# Binder mutations against an archaeal peptidase C39-like protein

The target is a peptidase C39-like domain-containing protein from an archaeon.

Target sequence: MPTIELEKYPKIAQMDPRNGCIPVNIENTLKYYTENNYCEAKLLFFFISREMRPNFDQAAPILNSLLSGFEFIFKGRNEFEASINNMVEYLKENIDNQIPVLVSFEAQGGAHIRTLIEYNDTELIFFDPGDCQLKRFNYQTDQFKNSLRIDYHTLVIKPRE

Starting minibinder sequence: QSPFYLILTLAHKLLKNKSEGIDTKEAKEKIEKVKDKEIKERYLEFLNALEEIAKIKDDKEVPKKVEESLEETFGNYEYVRKRLQ

Modelled complex:
């Protein structure tokens, strides 16, 4: 039932397994909010044209400038005061306002990005563009905490109107 | 460096300094190794478009042509919405 609200979430698979996870999660979120022609390629090209790799903390101010119809908000470990509980409350608050949240997970070879689209009493539910599956993490135990990169990076994307 | 990243880097080079041209040899070699036939076809389509854009005499048209090619090849086309099964 909670995922019915997100039937508008397009669930697009990443095309580039190496560099596509941030751009495609942004694409899915923008298209959840509005019809637009931003795609993984265009979004990755924004980073390349600025001679940078996709990331959350440096990218948020750049994306705020380039995609003026949207607000990009970065929070990480410092903003959560290193508290997983603070992070989880932030995540739940955004979902309560129907705002998906991009989250950085630990993966072999670095980081992998999934988008939080729903939660219940025990689980946070993420869309994974690598295999187009929903991934569930129990936040009442250490399961969610243990799945994250130590940096606790999040990116929220909001329409400005 | 993935073939996707490399072909987008070539697109950036055309925007930055078209007169230097682009060398597509490394990109073609990497694209040939792509296992998914539909992704491989899209990468080649975009690379071919970049080769044509490199020949345009009016440099002022290049930014528009690069953007159009990105959208045509990778936008909301059925391929880019293909989901893993």
């Amino acid at each position: 039932m909670p995922t019915i609200e997100l039937e508008k979430y397009p669930k697009i698979a990443q095309m580039d397994p190496r560099n596509g996870c941030i751009p495609v999660n942004i694409e899915n979120t923008l298209k959840y909010y509005t019809e637009n022609n931003y795609c993984e390629a265009k979004l990755l090209f924004f980073f390349i044209s600025r001679e940078m790799r996709p990331n959350f903390d440096q990218a948020a101010p750049i994306l705020n400038s380039l995609l003026s119809g949207f607000e990009f908000i970065f929070k990480g470990r410092n903003e959560f005061e290193a508290s997983i509980n603070n992070m989880v409350e932030y995540l739940k608050e955004n979902i309560d306002n129907q705002i998906p949240v991009l989250v950085s997970f630990e993966a072999q070879g670095g980081a992998h990005i999934r988008t939080l689209i729903e939660y219940n009493d025990t689980e946070l539910i993420f869309f994974d563009p690598g295999d187009c599956q929903l991934k569930r993490f129990n936040y009442q135990t250490d399961q969610f905490k243990n799945s994250l990169r130590i940096d606790y990076h999040t990116l929220v994307i909001k329409p400005r109107e | 460096q993935s073939p996707f990243y490399l072909i987008l880097t070539l697109a950036h080079k055309l925007l930055k300094n078209k007169s230097e041209g682009i060398d597509t040899k490394e990109a073609k070699e990497k694209i040939e190794k792509v296992k998914d036939k539909e992704i491989k076809e899209r990468y080649l389509e975009f690379l071919n478009a970049l080769e044509e854009i490199a020949k345009i005499k009016d440099d002022k048209e290049v930014p528009k042509k690069v953007e159009e090619s990105l959208e045509e090849t990778f936008g909301n086309y059925e391929y880019v919405r293909k989901r893993l099964q």

All structures and binding changes described here are computed predictions, and none has been observed in an experiment.

## F4H, A11V and L84Q

In the binder's first helix, F4 packs against target M15, D16, E40, A41 and L44, and A11 against target F45. Loop residue L84 grazes target D131 and C132. Together, F4H, A11V and L84Q appear to impair predicted binding severely, so the starting design remains the running best.

The variant has no reliable bound structure. Polar histidine may suit the largely nonpolar site poorly, or valine may crowd target F45, but the effects cannot be separated.

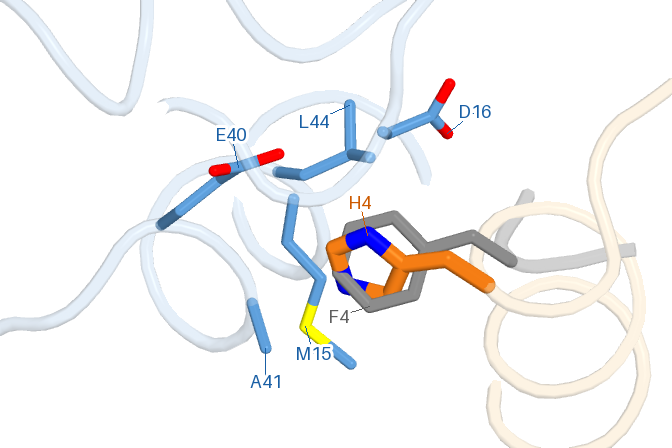
F4H beside target M15, D16, E40, A41 and L44, with the old side chain gray, the new one orange and target residues blue. Dashes in these pictures mark polar contacts in a single prediction; the text counts only contacts that most of the models share.

## Q1Y and S2G

At the binder's N-terminus, Q1 brushes target R18, while S2 packs on R18 and hydrogen-bonds to target D16 and N19. The computed effect of Q1Y with S2G is strongly unfavorable.

Y1 only skims target R18, N19 and R53, and G2 keeps just a faint contact with R18. Binder H12 and L70 also lose packing on target F45 and K42, respectively. Removing the serine hydroxyl probably loosens a polar anchor.

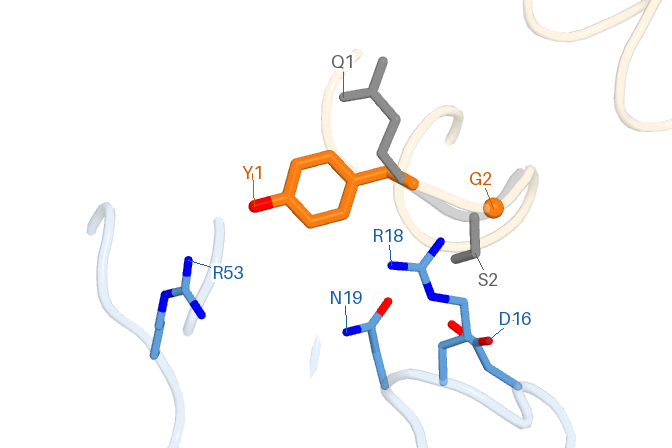
S2G and Q1Y with target D16, R18, N19 and R53.

## L8M, F74Y and K82V

Binder L8, in helix 1, rests on target L44, F45 and I48. F74, in helix 4, covers target M15 and A41, and loop residue K82 has no lasting contact. The binder is changed by L8M, F74Y and K82V, and what follows is a large loss of predicted binding.

M8 keeps target F45 and I48 but loses L44, and the same H12 and L70 contacts disappear. Y74 retains its partners. Flexible methionine may fill the patch less well than leucine, and the tyrosine hydroxyl may be costly to bury.

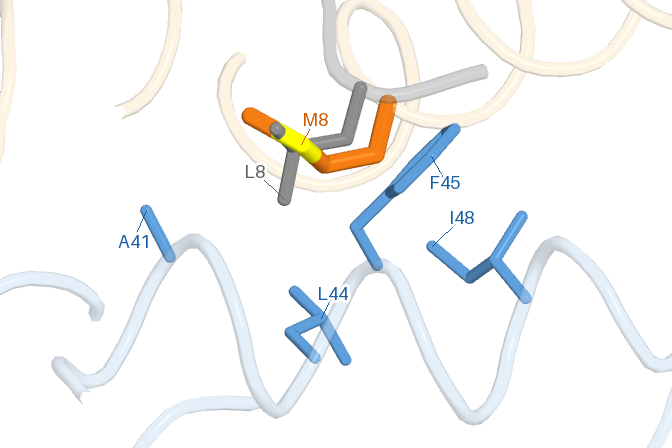
L8M with target A41, L44, F45 and I48.

## Y5N and A11N

On helix 1, Y5 lies against target N19 and I48, and A11 against target F45. Judged against the running best, Y5N with A11N confers greatly diminished binding in the model.

No dependable pose emerges. Both mutations put an amide against nonpolar surface, where it would plausibly shed water without gaining hydrogen bonds in return.

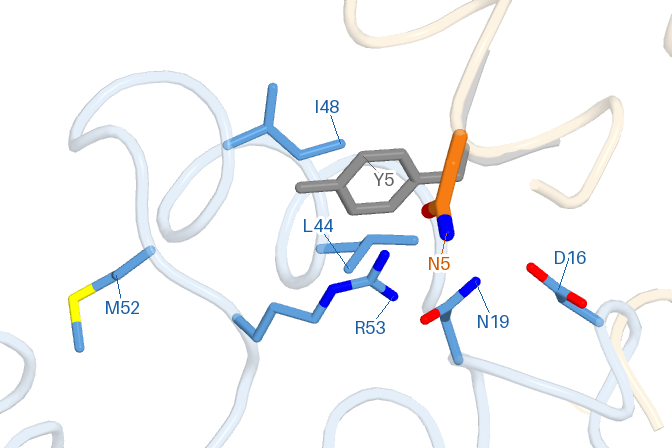
Y5N, laid onto the earlier design's pose, with target D16, N19, L44, I48, M52 and R53.

## F4L, Y43F and E67H

Binder F4 occupies the site between target M15 and L44. Y43, in helix 3, also packs on M15, and E67, in helix 4, forms a salt bridge with target K42. F4L, Y43F and E67H appear to improve predicted binding, and all three enter the running best.

L4 keeps the old partners except target E40, F43 stays on M15, and H67 trades the salt bridge for packing on target F45. Binder L8, E71 and L84 gain target A41, N37 and P10, respectively, although the S2 bond to target N19 and the H12 contact with F45 lapse. A smaller residue at position 4 may let the helix settle more snugly, but the credit belongs to the set.

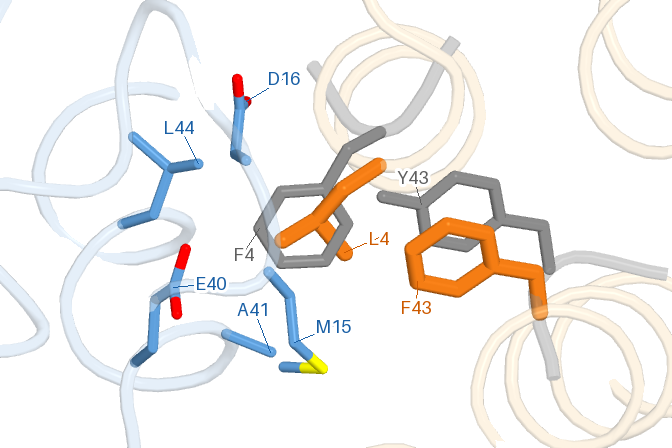
F4L and Y43F with target M15, D16, E40, A41 and L44.

## F74Q and G75I

Binder F74 covers target M15 and A41, and G75, in the following loop, lightly touches target N37 and C39. The prediction for F74Q with G75I is highly unfavorable.

The complex cannot be modelled with confidence. Glutamine removes a hydrophobic ring, and isoleucine may obstruct a turn that relies on glycine's flexibility.

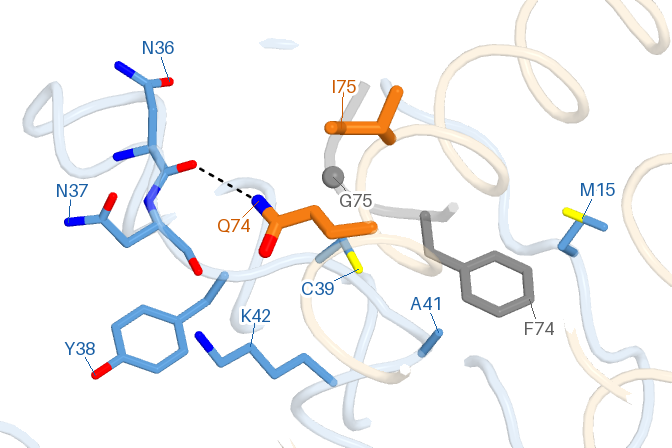
F74Q and G75I with target M15, N36, N37, Y38, C39, A41 and K42.

## L70F and V80A

L70, in helix 4, packs on target A41, K42 and F45, and loop residue V80 on target I12. When the binder takes L70F and V80A, what follows is a steep fall in predicted binding.

F70 keeps the same partners, A80 loses contact, and the pose shifts. Binder V66 and H67 leave target F45, and E71 loses a hydrogen bond to target N37. New contacts, including a salt bridge from binder E78 to target K31, evidently do not compensate. The larger ring may wedge helix 4 out of place.

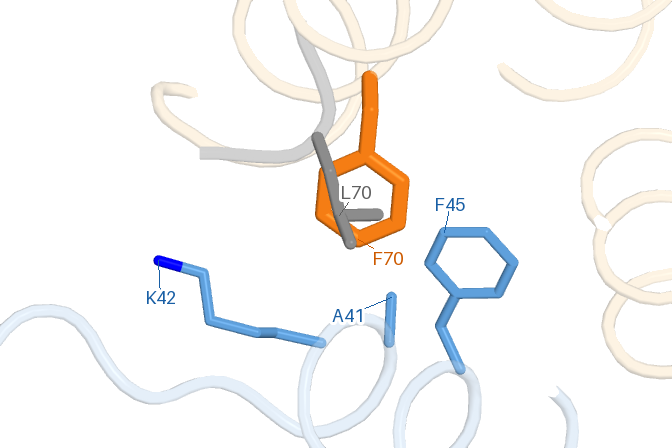
L70F with target A41, K42 and F45.

## S2T and Y77F

Binder S2 hydrogen-bonds to target D16, and loop residue Y77 leans on target K31. Compared with the running best, S2T with Y77F confers improved predicted binding, and both are carried forward.

T2 preserves the hydrogen bond and adds packing on D16, while F77 moves onto target M15. Binder H12 gains target I48, though Y79 leaves M15 and L84 leaves target P10 and K11. Threonine offers a hydroxyl plus a methyl group, and phenylalanine suits a methionine neighbor, so either could help.

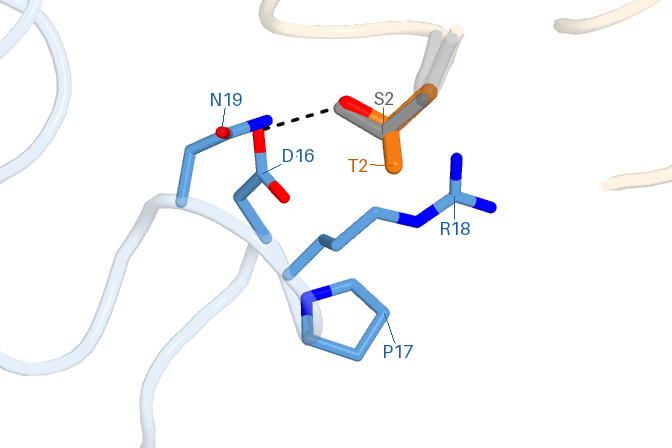
S2T with target D16, P17, R18 and N19.

## T9S, G75V and R81L

T9, in helix 1, barely reaches target I48, and G75 skirts target K31, N37 and C39. Loop residue R81 packs on target I12 and M15, hydrogen-bonds to the A13 backbone and forms salt bridges with E27 and E40. T9S, G75V and R81L appear to weaken predicted binding sharply.

S9 and V75 make only glancing contacts, and L81 makes none that persists. Losing the arginine's network may matter in this pose, but this is also another variant with a branched side chain in place of G75.

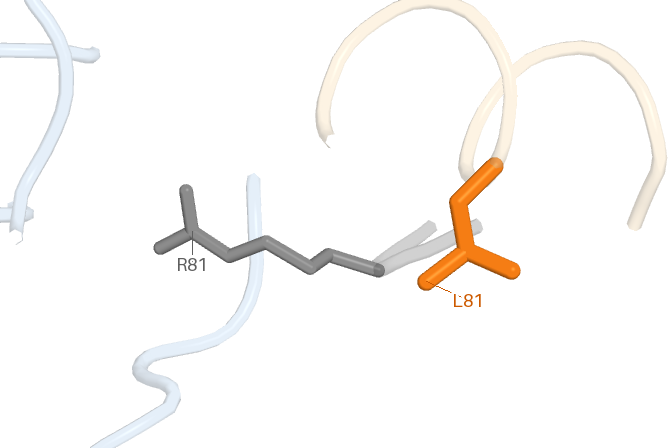
R81L, with the old binder laid onto the new pose and no target residue close enough to draw.

## T2I, N76Q and Q85E

Binder T2 bonds to and packs on target D16. In the C-terminal loop, N76 grazes target N37 and Q85 rests on target C132. For T2I, N76Q and Q85E, the modelled result is markedly unfavorable.

Q76 and E85 have no steady partners. I2 packs on target M15 and forms a backbone hydrogen bond with it, while D16 now bonds to the backbone of binder L4 and Y5. Binder L4, F43 and H67 lose packing on target L44, M15 and F45, respectively. Without a hydroxyl at position 2, the N-terminus seems to rearrange at the expense of the hydrophobic interface.

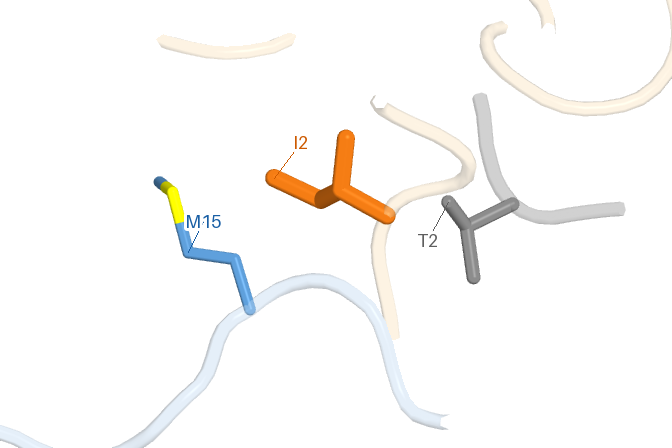
T2I near target M15, with the old binder laid onto the new pose.

## L4F and V66F

Binder L4 contacts target M15, D16, A41 and L44, and V66, in helix 4, contacts target F45. The binder is changed by L4F and V66F, and predicted binding drops a long way.

F4 regains target E40 and F66 stays on F45, but binder L8 loses target A41, and A11 and H67 lose F45. The added bulk probably holds neighboring side chains off the surface, consistent with the earlier gain that included F4L.

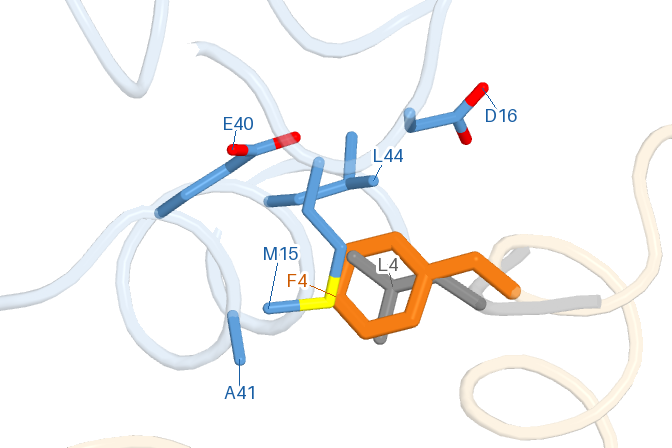
L4F with target M15, D16, E40, A41 and L44.

## A11G and V80Q

Binder A11 packs on target F45, while V80 now has no stable partner. Relative to the running best, A11G with V80Q confers stronger computed binding, and both mutations are kept.

Q80 hydrogen-bonds to the backbone of target P10. G11 hardly touches F45, but binder H12 returns to that ring. Glycine usually destabilizes a helix, yet here it may make room for F45, which would fit the poor showing of variants with valine or asparagine at this position.

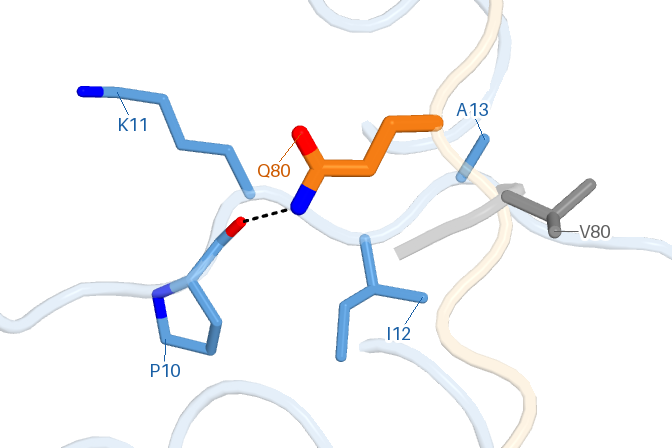
V80Q with target P10, K11, I12 and A13, the old binder laid onto the new pose.

## L15I, E45Q and R83K

Binder L15, in helix 1, touches target F45, and binder E45, in helix 3, has no steady contact. Loop residue R83 packs on target C132 and Q133 and hydrogen-bonds to the latter. L15I, E45Q and R83K appear to leave predicted binding about the same, and the running best stands.

I15 still meets F45, and neither Q45 nor K83 engages the target. The arginine's contacts therefore seem dispensable.

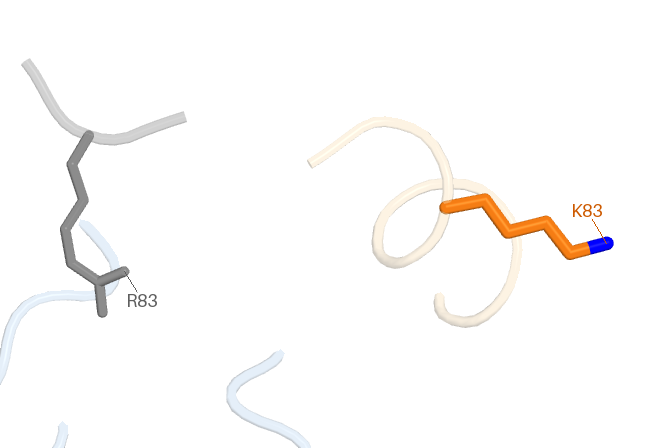
R83K, with the old binder laid onto the new pose and no target residue near enough to be shown.

## I39L, E78K and R81P

I39, in helix 3, packs on target M15. Binder E78 packs on target I12 and forms a salt bridge with K31, while R81 now just hydrogen-bonds to the backbone of target G130. The computed effect of I39L, E78K and R81P is favorable, and all three join the running best.

L39 keeps M15, K78 keeps I12 without the salt bridge, and P81 merely brushes target A13. Binder Y5, Y79 and L84 gain target L44, Q14 and D131, respectively. Proline may stiffen the loop usefully, though the contacts do not clearly explain the gain. Arginine at position 81 is evidently not essential.

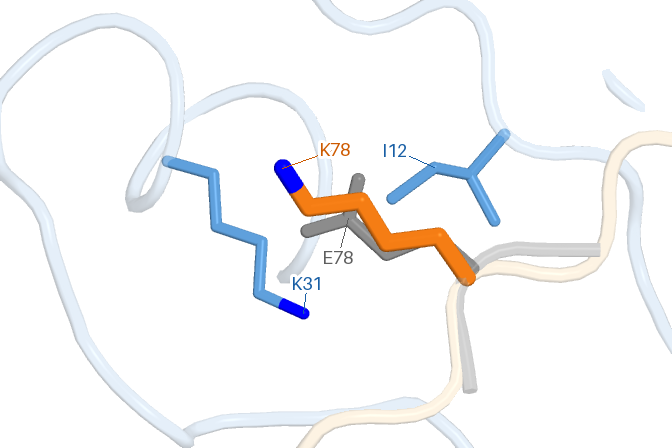
E78K with target I12 and K31.

## L8F, Q80L and L84R

Binder L8 sits among target A41, L44, F45 and I48. Q80 bonds to the target P10 backbone, and L84 packs on target D131 and C132. With L8F, Q80L and L84R in the binder, what follows is weaker predicted binding.

F8 retains its partners, but binder Y5 loses target L44 and H12 loses a hydrogen bond to target S49. L80 exchanges its hydrogen bond for packing on target I12, and R84 disengages. The ring may lift helix 1, although the loop changes could also contribute.

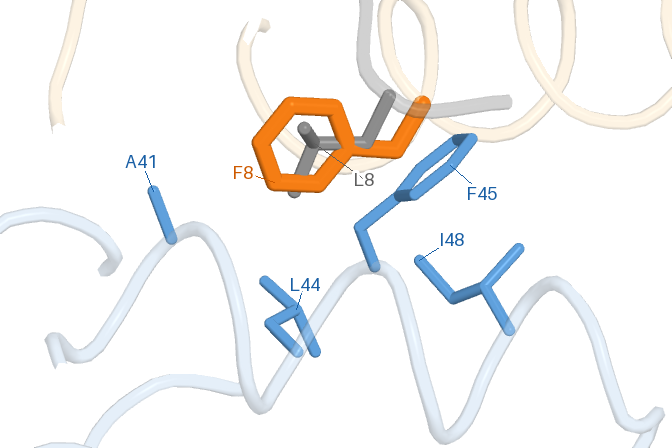
L8F with target A41, L44, F45 and I48.

## L8W and Y79I

Binder L8 fills the same nonpolar patch. Loop residue Y79 packs on target A13, Q14 and M15 and shares a backbone hydrogen bond with A13. Set against the running best, L8W with Y79I confers far poorer predicted binding.

No trustworthy pose is found. Tryptophan is probably too large for the site, and isoleucine may fail to hold the loop as tyrosine does.

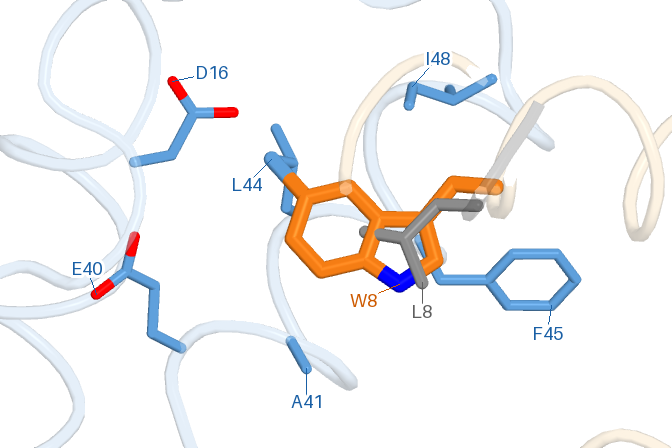
L8W with target D16, E40, A41, L44, F45 and I48.

## The resulting design

The best design overall carries S2T, F4L, A11G, I39L, Y43F, E67H, Y77F, E78K, V80Q and R81P. Its interface is modelled with confidence, and it is predicted to bind far better than the starting design.

Final sequence: QTPLYLILTLGHKLLKNKSEGIDTKEAKEKIEKVKDKELKERFLEFLNALEEIAKIKDDKEVPKKVHESLEETFGNFKYQPKRLQ

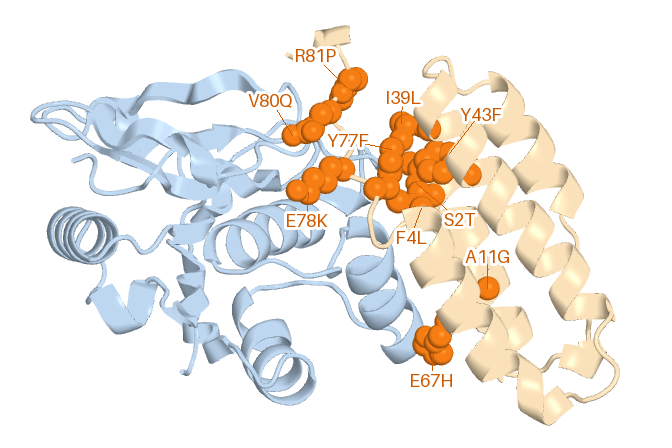
The final complex, with the target pale blue, the binder pale orange and side chains that differ from the start as orange spheres.

## What this target wants from a binder

The predictions favor close-fitting, mostly nonpolar cover for two neighboring target surfaces. The helical patch of A41, L44, F45 and I48 is served by binder L4, Y5, L8, H12, L15, V66, H67 and L70. Leucine is preferred at positions 4, 8 and 70, with little or no side chain at 11. Target M15 takes a cluster of leucines and aromatic rings from binder L4, L39, F43, F74, F77 and Y79.

Around these surfaces, the favored design has a small hydroxyl-bearing residue at position 2 for target D16 and N19. Binder K16 and E71 form salt bridges with target E51 and K42, and Y79 and Q80 hydrogen-bond to the target backbone at A13 and P10.

The predictions argue against aromatic bulk at positions 4, 8, 66 and 70, polar replacements at 5 and 74, branched residues at 75 and loss of the hydroxyl at 2. Because every variant combines mutations, each preference is an inference. Overall, snug packing appears to count for more than keeping every salt bridge.